A tyrosine sits on a helix at the centre of this site, with acidic residues along the same helix and a hydrophobic patch and a strand edge beside it. The target is a RelE/ParE family toxin from a type II toxin-antitoxin system of an unclassified Bifidobacterium, and the binder is a nanobody. All structures and binding effects here are model predictions, so experiments could disagree.

Target: MKAKNRSGSYKVEILPSALRDVEQIVTYIAKSLENRSAALRYADNFYTTFEDLAQLPYSRPLYGAPGTLIHEYRRESVGNYEIFYWIEEAPRQVTVARVIYARRDISKQLK

Starting nanobody: QVQLQESGGGLVQAGGSLRLSCAASGSTLFLLSVGWYRQAPGKEREFVAGITRRGTTNYADSVKGRFTISRDNDTVYLQMNSLKPEDTAVYYCAAARKLGPLWEEEPDYWGQGTQVTVSS

This is the structural model for those sequences.
């Protein structure tokens, strides 16, 4: 088990699935809720959170039991949404996989 | 799938100006590192200019002082002033899913390109 806080910046990659999630959220807020200013704030908050993962990605709580999912997911909240990502230490990469409304059944959204 | 679309290319006299625009499907451009590349006939595609979400810019030496990259949430622009015949190329918008400077990463998405022709 690795318990070290690793120094240095990680590269953050956003999977196409997470891009689609964010697109749907921002579009919903801007167009369906007719609230462009809130949509822009959420967009900036998602991006800022992704940037922050580059610095201390291990500091966020694990999601699910170890070994129950293909990846060891961690979670981070932005408003009513949760960001799911995993870390690959060798390439020093964080992969953002999904951004999910917190009241959904998350187990059905992750693999 | 992110689809990038360039516009604003055309024919212009040397010393003239053009403004290129790049838009992405689905309003996801704000998450991506974005930039411009160009390819002249018989040459390799080369980096022209890039901009991060936070507004940090980088330029190829050949265009510094003449070209300006900018962005809003939905669109990235390349203002090209004092154009020279050697600027003649197909200009491509490109984007990367990795955060940070596009010029340090391989782009994931490419537009179809827009022709810029600078006549002497």
């Amino acid at each position: 088990m690795k318990a070290k806080n690793r120094s240095g910046s990680y590269k953050v990659e956003i999977l196409p699935s997470a891009l689609r999630d964010v697109e749907q959220i921002v579009t919903y807020i801007a167009k369906s809720l007719e609230n462009r200013s809130a949509a822009l704030r959420y967009a900036d908050n998602f991006y800022t959170t992704f940037e922050d993962l580059a610095q201390l990605p291990y500091s966020r709580p694990l999601y699910g039991a170890p070994g129950t999912l293909i990846h060891e997911y961690r979670r981070e909240s932005v408003g009513n949404y949760e960001i799911f990502y995993w870390i690959e230490e060798a390439p020093r990469q964080v992969t953002v996989a999904r951004v999910i409304y917190a009241r959904r059944d998350i187990s059905k959204q992750l693999k | 799938q992110v689809q990038l679309q360039e516009s604003g290319g055309g024919l212009v006299q040397a010393g003239g100006s053009l403004r290129l625009s790049c838009a992405a499907s689905g309003s996801t451009l704000f998450l991506l590192s974005v930039g411009w590349y160009r390819q002249a006939p018989g040459k390799e595609r080369e980096f022209v200019a890039g901009i991060t979400r936070r507004g940090t810019t980088n330029y190829a030496d050949s265009v510094k002082g003449r070209f300006t990259i900018s962005r809003d949430n939905d669109t990235v622009y390349l203002q090209m002033n004092s154009l020279k015949p050697e600027d003649t190329a197909v200009y491509y918008c490109a984007a990367a899913r990795k955060l940070g400077p596009l010029w340090e990463e391989e782009p994931d998405y490419w537009g179809q390109g827009t022709q810029v022709t600078v006549s002497s």

Numbering is sequential along each chain, with no antibody scheme. The tyrosine is the target's Tyr47. At the start, the binder's CDR1 lies on the helices around target Leu19, Val22 and Val26, while CDR2 offers Arg53 and Arg54 to target Asp44 and Glu51. In CDR3, Arg97 and Leu99 make backbone hydrogen bonds to the target's strand at Ile14 and Val12.

If the binder is given S27F, it is predicted to bind better. This CDR1 serine has no steady contact, whereas the phenylalanine packs against target Val26, Thr27 and Ala30. Covering that largely nonpolar surface presumably outweighs the contact that binder Thr28 loses with target Glu23. This design becomes the current lead.

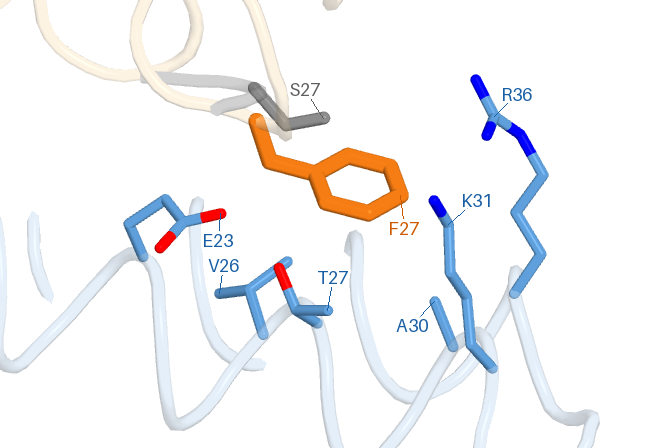
S27F near target Val26, Thr27 and Ala30, with the old side chain gray, the new one orange and target residues blue. Only one of the repeated predictions is pictured each time, with dashes for its possible hydrogen bonds; the description keeps to bonds found in a majority of the models.

I'd call G26R+R54S+Y109E a heavy loser for predicted binding. In the binder, Arg26 reaches target Glu23 and Glu109 has no steady contact. Ser54 gives up the arginine's salt bridges to target Asp44 and Glu51, its hydrogen bond to Thr48 and its packing on Tyr47. Removing a positive charge from this acidic face is the likeliest cause, though it isn't isolated.

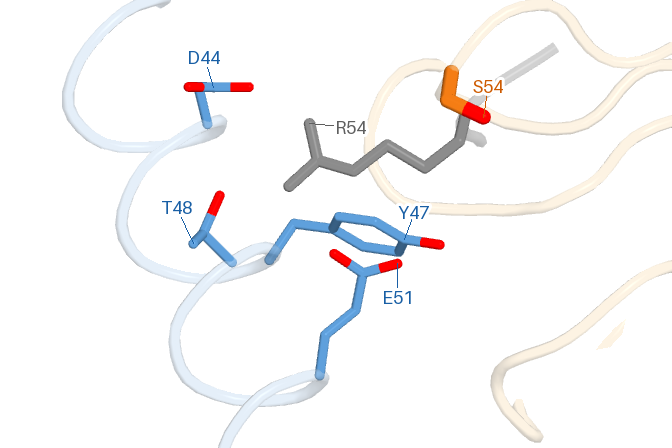
R54S beside target Asp44, Tyr47, Thr48 and Glu51.

The binder is changed by G26S+F27G+L31P, and what follows is a large predicted impairment. Its Ser26 touches target Glu23, but Gly27 loses the phenylalanine's packing. Where binder Leu31 reaches target Ile14, Leu19, Val22 and Tyr47, proline keeps only Tyr47. CDR1 probably suffers from both the lost coverage and an altered backbone.

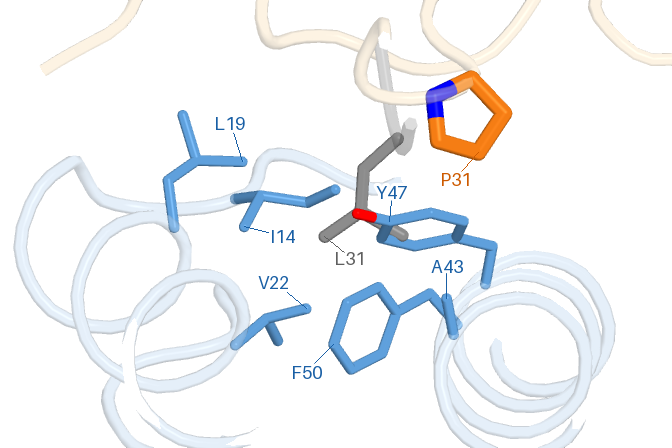
L31P among target Ile14, Leu19, Val22 and Tyr47.

L32M+R97W+L99I is worth a look, because it is predicted to impair binding severely. No reliable pose emerges, so I can't describe new contacts. In the current lead, binder Leu32 rests on target Leu19, while Arg97 and Leu99 hold the target's strand. A bulky tryptophan and a β-branched isoleucine may fit poorly there.

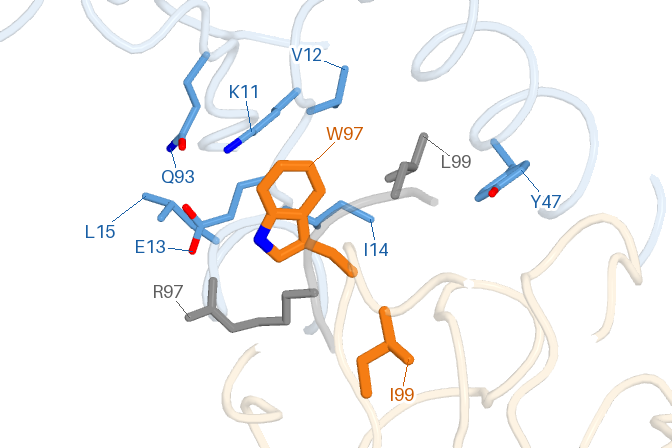
R97W and L99I laid onto the earlier pose, near target Val12, Glu13 and Ile14.

Y109F seems to diminish predicted affinity. This CDR3 tyrosine only grazes target Pro16 and Leu19, and phenylalanine does pack on Leu19. However, binder Leu31 and Leu32 both lose that same leucine. I infer that the new contact comes at CDR1's expense, though the contacts don't show why losing a hydroxyl should do this.

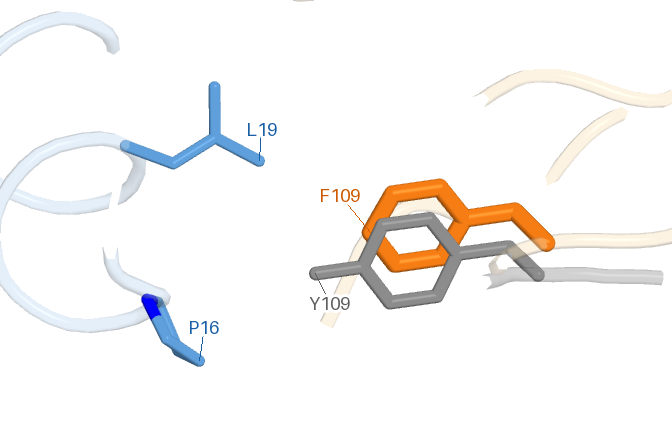
Y109F beside target Pro16 and Leu19.

Given S33P+G100V+W103S, the binder is expected to bind better. Its positions 33 and 103 have no steady contact before or after, and position 100 merely goes from brushing target Tyr47 to brushing Lys11. CDR1 does resettle: Phe27 gains a backbone hydrogen bond to target Glu23 and Leu32 reaches Tyr47, while some other packing is lost. The benefit may come through loop shape, and all three mutations carry forward in the current lead.

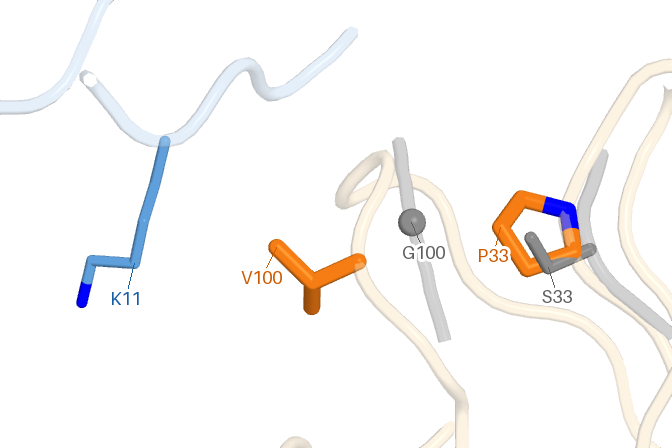
G100V and S33P, with target Lys11.

For predicted binding, I'd call G26K+R97Y+K98H a loser by a wide margin. Binder Lys26 packs on target Glu23, but Tyr97 and His98 hardly reach the strand. Gone are Arg97's salt bridge to target Glu13 and its hydrogen bonds to Ile14, along with Leu99's backbone bond to Val12. The strand pairing comes undone, which probably explains the drop.

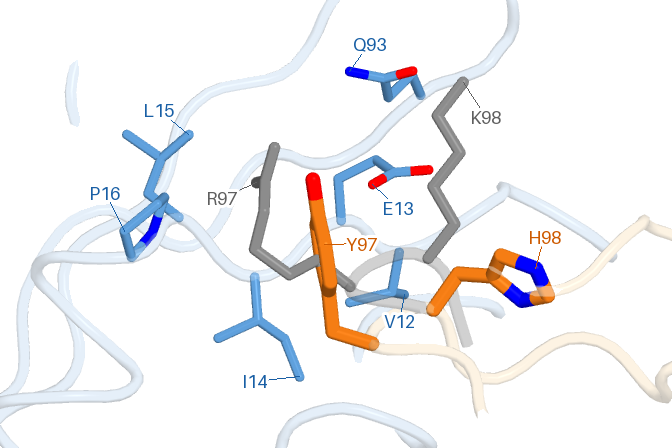
R97Y and K98H along target Val12, Glu13 and Ile14.

The binder is changed by K98M, with no net effect on predicted binding. The lysine packs on target Glu13 without a salt bridge, and methionine keeps that contact while adding Lys11 and Gln93. The charge at this CDR3 position therefore looks dispensable, but the current lead stays as it is.

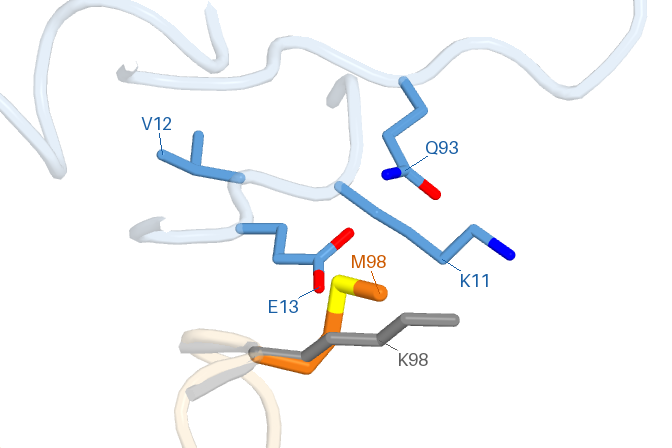
K98M beside target Lys11, Glu13 and Gln93.

T28P+L29I+N58K is worth a look, since it impairs modelled binding. Binder positions 29 and 58 make no steady contact either way. Its Thr28, though, hydrogen-bonds to target Glu23 through backbone and side chain and packs on Val26. Proline, with neither an amide hydrogen nor a hydroxyl, loses all of this, and binder Phe27 also lets go of Glu23. I suspect the proline.

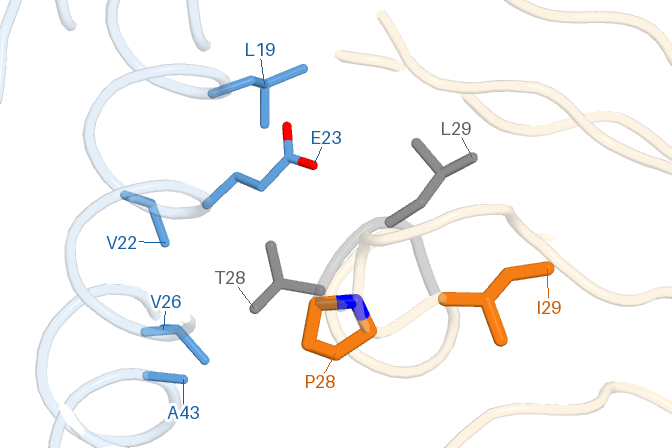
T28P and L29I near target Val22, Glu23 and Val26.

F27M+R53L+L99E seems to diminish predicted affinity sharply, and no dependable pose is found. In the current lead, binder Phe27 covers target Val26, Ala30 and Leu40, Arg53 forms salt bridges with Asp44 and Glu51, and Leu99 lies against Val12, Ile14 and Phe50. Removing the arginine's charge or putting a carboxylate into that hydrophobic patch could each be costly.

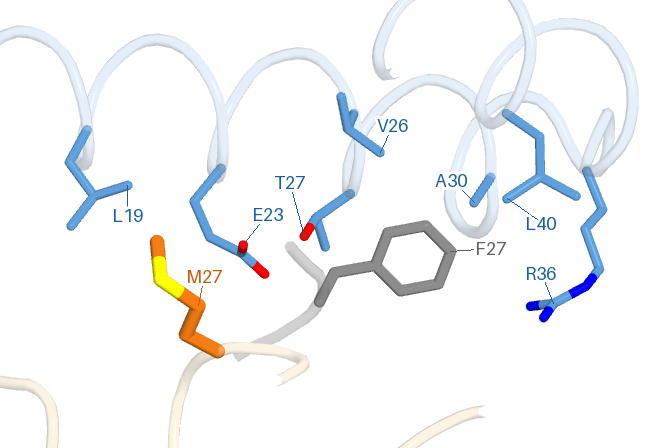
F27M laid onto the earlier pose, near target Glu23, Val26, Ala30 and Leu40.

If the binder is given F27S+L29I+L31H, it is predicted to bind better. Its restored Ser27 sheds the ring's packing but keeps the backbone bond to target Glu23 and adds a side-chain hydrogen bond. Binder Ile29 makes no steady contact, and His31 packs on target Ala43 and Tyr47 as leucine does. Binder Arg53 also gains a hydrogen bond to the backbone of target Asp44. I can't apportion the credit, but the phenylalanine is evidently unnecessary in this setting. This becomes the current lead.

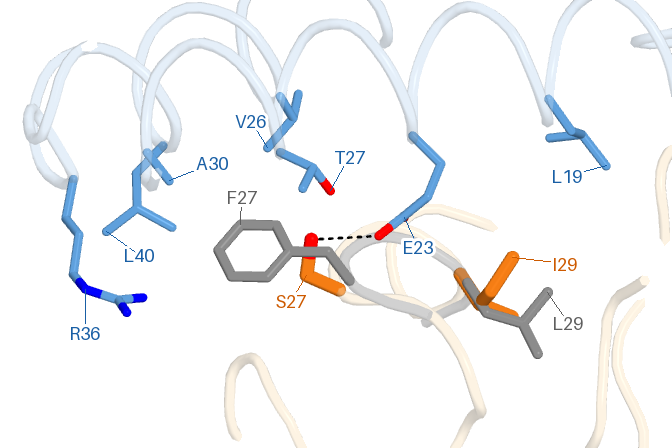
F27S and L29I near target Glu23, Val26 and Thr27.

I'd call G26F neutral for predicted binding. The CDR1 glycine scarcely meets target Glu23, whereas phenylalanine lies across Leu19, Arg20 and Glu23. Extra contact at this rim apparently buys little, and the glycine stays.

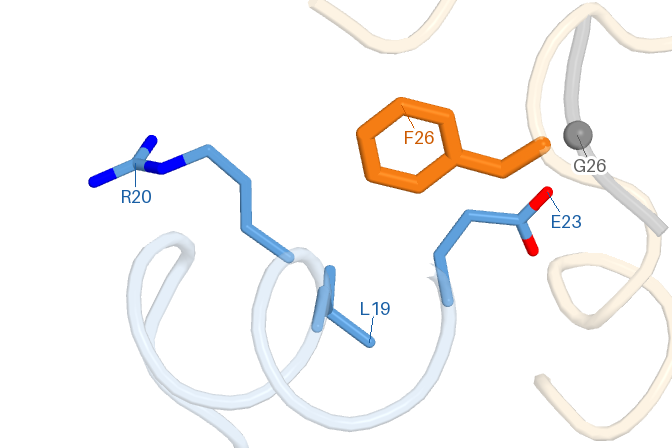
G26F against target Leu19, Arg20 and Glu23.

The binder is changed by S27N, and predicted binding stays about level. Asparagine keeps the serine's hydrogen bonds to target Glu23 and adds one to Thr27, while binder Leu99 loses touch with target Glu51. Either small hydrogen-bond donor appears to serve, and serine is retained.

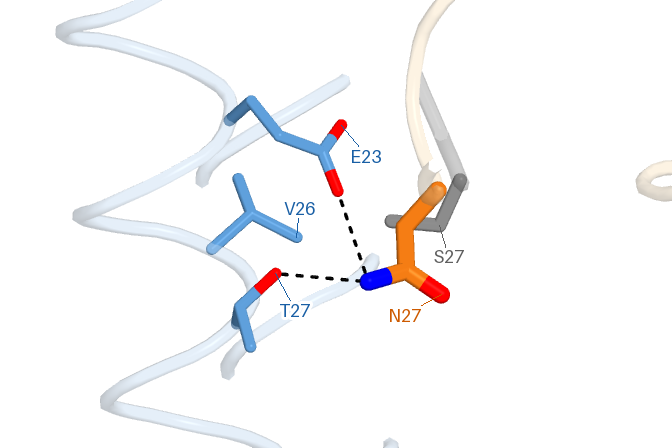
S27N beside target Glu23 and Thr27.

S27R+L32Q+K98F is worth a look, because it weakens predicted binding. Binder Arg27 loses the side-chain bond to target Glu23 and sits near the like-charged Arg36. Binder Gln32 trades target Leu19 for Ile14 and a hydrogen bond to Tyr47. Phe98 makes the same contacts as the earlier methionine, but its neighbour Arg97 loosens from target Ile14 and Leu19. Charge repulsion and lost packing may both contribute.

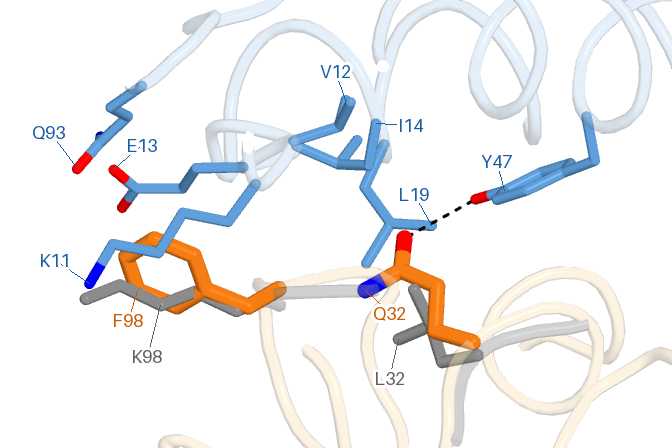
K98F and L32Q near target Glu13, Ile14, Leu19 and Tyr47.

G26M+L32S+R54L seems to cut predicted affinity greatly. Binder Met26 finds no steady partner, Ser32 loses target Leu19 and only skims Tyr47, and Leu54 forfeits the salt bridge to Glu51. The pose shifts, and binder Ser27 comes away from target Glu23. Weakening CDR1 and CDR2 together may leave too little to hold the orientation.

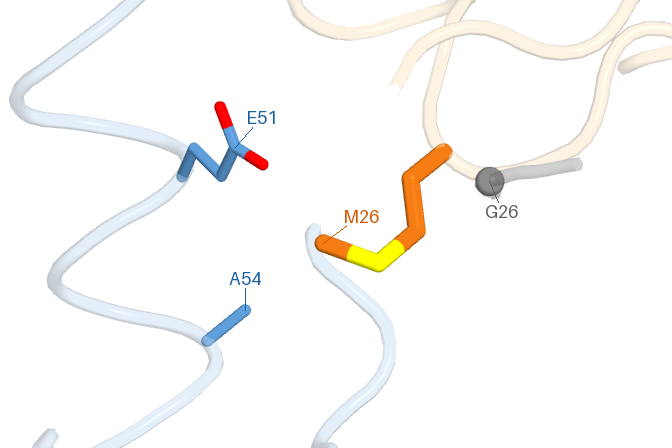
G26M with the old binder laid onto the new pose, showing target Glu51 and Ala54.

With L99M, the binder is expected to bind about as well as before. Methionine keeps the backbone bond to target Val12 and the packing on Val12, Ile14 and Glu51, though it loses Phe50. Binder Arg54 gains a hydrogen bond to target Thr48. Another flexible hydrophobic side chain appears acceptable at this CDR3 position, but leucine stays.

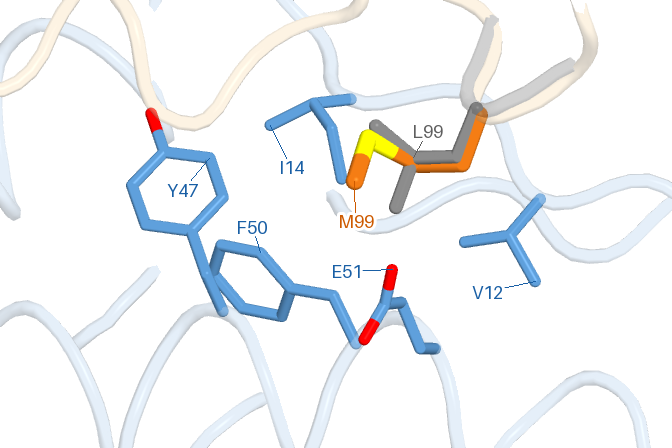
L99M among target Val12, Ile14, Phe50 and Glu51.

I'd call T28D+R53F+R97S a major loser for predicted binding. Binder Asp28 loses the threonine's bonds to target Glu23, plausibly through repulsion. Phe53 only packs on target Asp44, without the arginine's salt bridges or hydrogen bonds. Ser97 keeps the backbone bond to target Ile14 and hydrogen-bonds to Glu13, but lacks the salt bridge and the reach to Pro16 and Leu19. Every CDR loses something, so the blame can't be assigned.

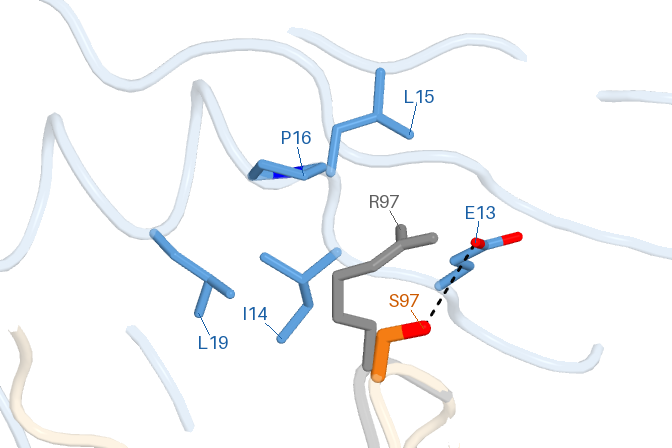
R97S beside target Glu13, Ile14, Pro16 and Leu19.

The binder is changed by H31M+R97V+E105W, and a large predicted impairment follows. Its Met31 keeps the histidine's contacts and adds target Asp44. Val97 holds only target Ile14, losing Glu13, Pro16 and Leu19, and Trp105 gives up the salt bridge to Lys11. The backbone bond to Ile14 survives, which suggests that it is not enough without the charged side chains of CDR3.

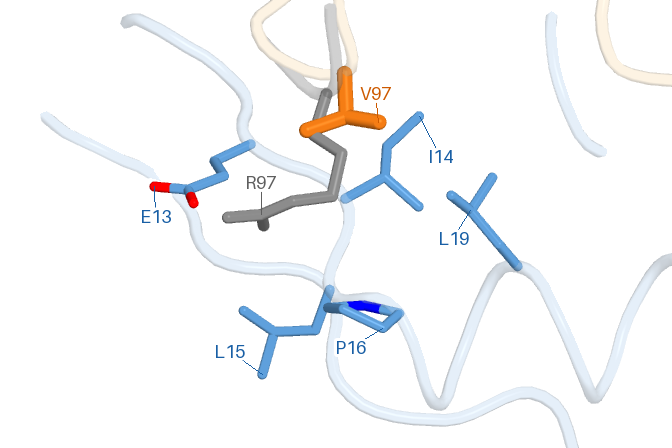
R97V beside target Glu13, Ile14, Pro16 and Leu19.

The best design overall is the one produced by F27S+L29I+L31H. It differs from the start by L29I+L31H+S33P+G100V+W103S, has a confidently modelled interface and is predicted to bind far better.

Final nanobody: QVQLQESGGGLVQAGGSLRLSCAASGSTIFHLPVGWYRQAPGKEREFVAGITRRGTTNYADSVKGRFTISRDNDTVYLQMNSLKPEDTAVYYCAAARKLVPLSEEEPDYWGQGTQVTVSS

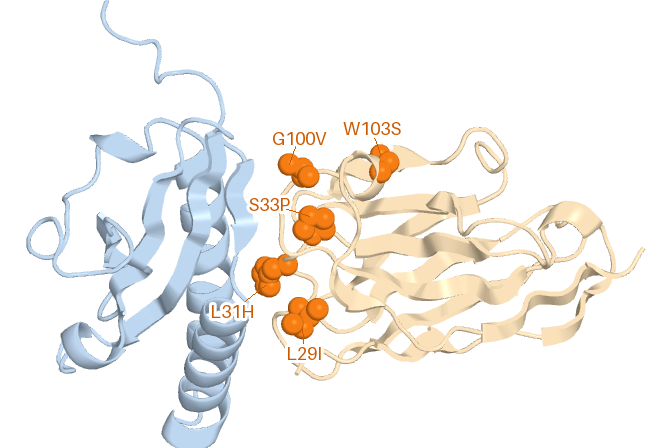
The final complex, target pale blue and binder pale orange, with side chains that differ from the start as orange spheres.

The predictions favor a binder that pairs with the target's strand and matches the charges around Tyr47. In CDR3, that means Arg97 for target Glu13 and Ile14, leucine or methionine at 99 for the patch around Val12 and Ile14, and Glu105 facing Lys11. Tyrosine is preferred to phenylalanine at 109, while 98 accepts methionine. In CDR2, they favor Arg53 and Arg54 against target Asp44 and Glu51. In CDR1, they favor serine or asparagine at 27 and threonine at 28 for target Glu23, with His31 and Leu32 covering Ala43, Tyr47 and Leu19.

Every design that replaces binder Arg53, Arg54 or Arg97 is predicted to be far worse, although each carries other mutations too. With the same caveat, the predictions argue against proline at 28 or 31, acids at 28 or 99, arginine at 27 and polar residues at 32. Added bulk at 26 or 98 brings more contact but no predicted gain.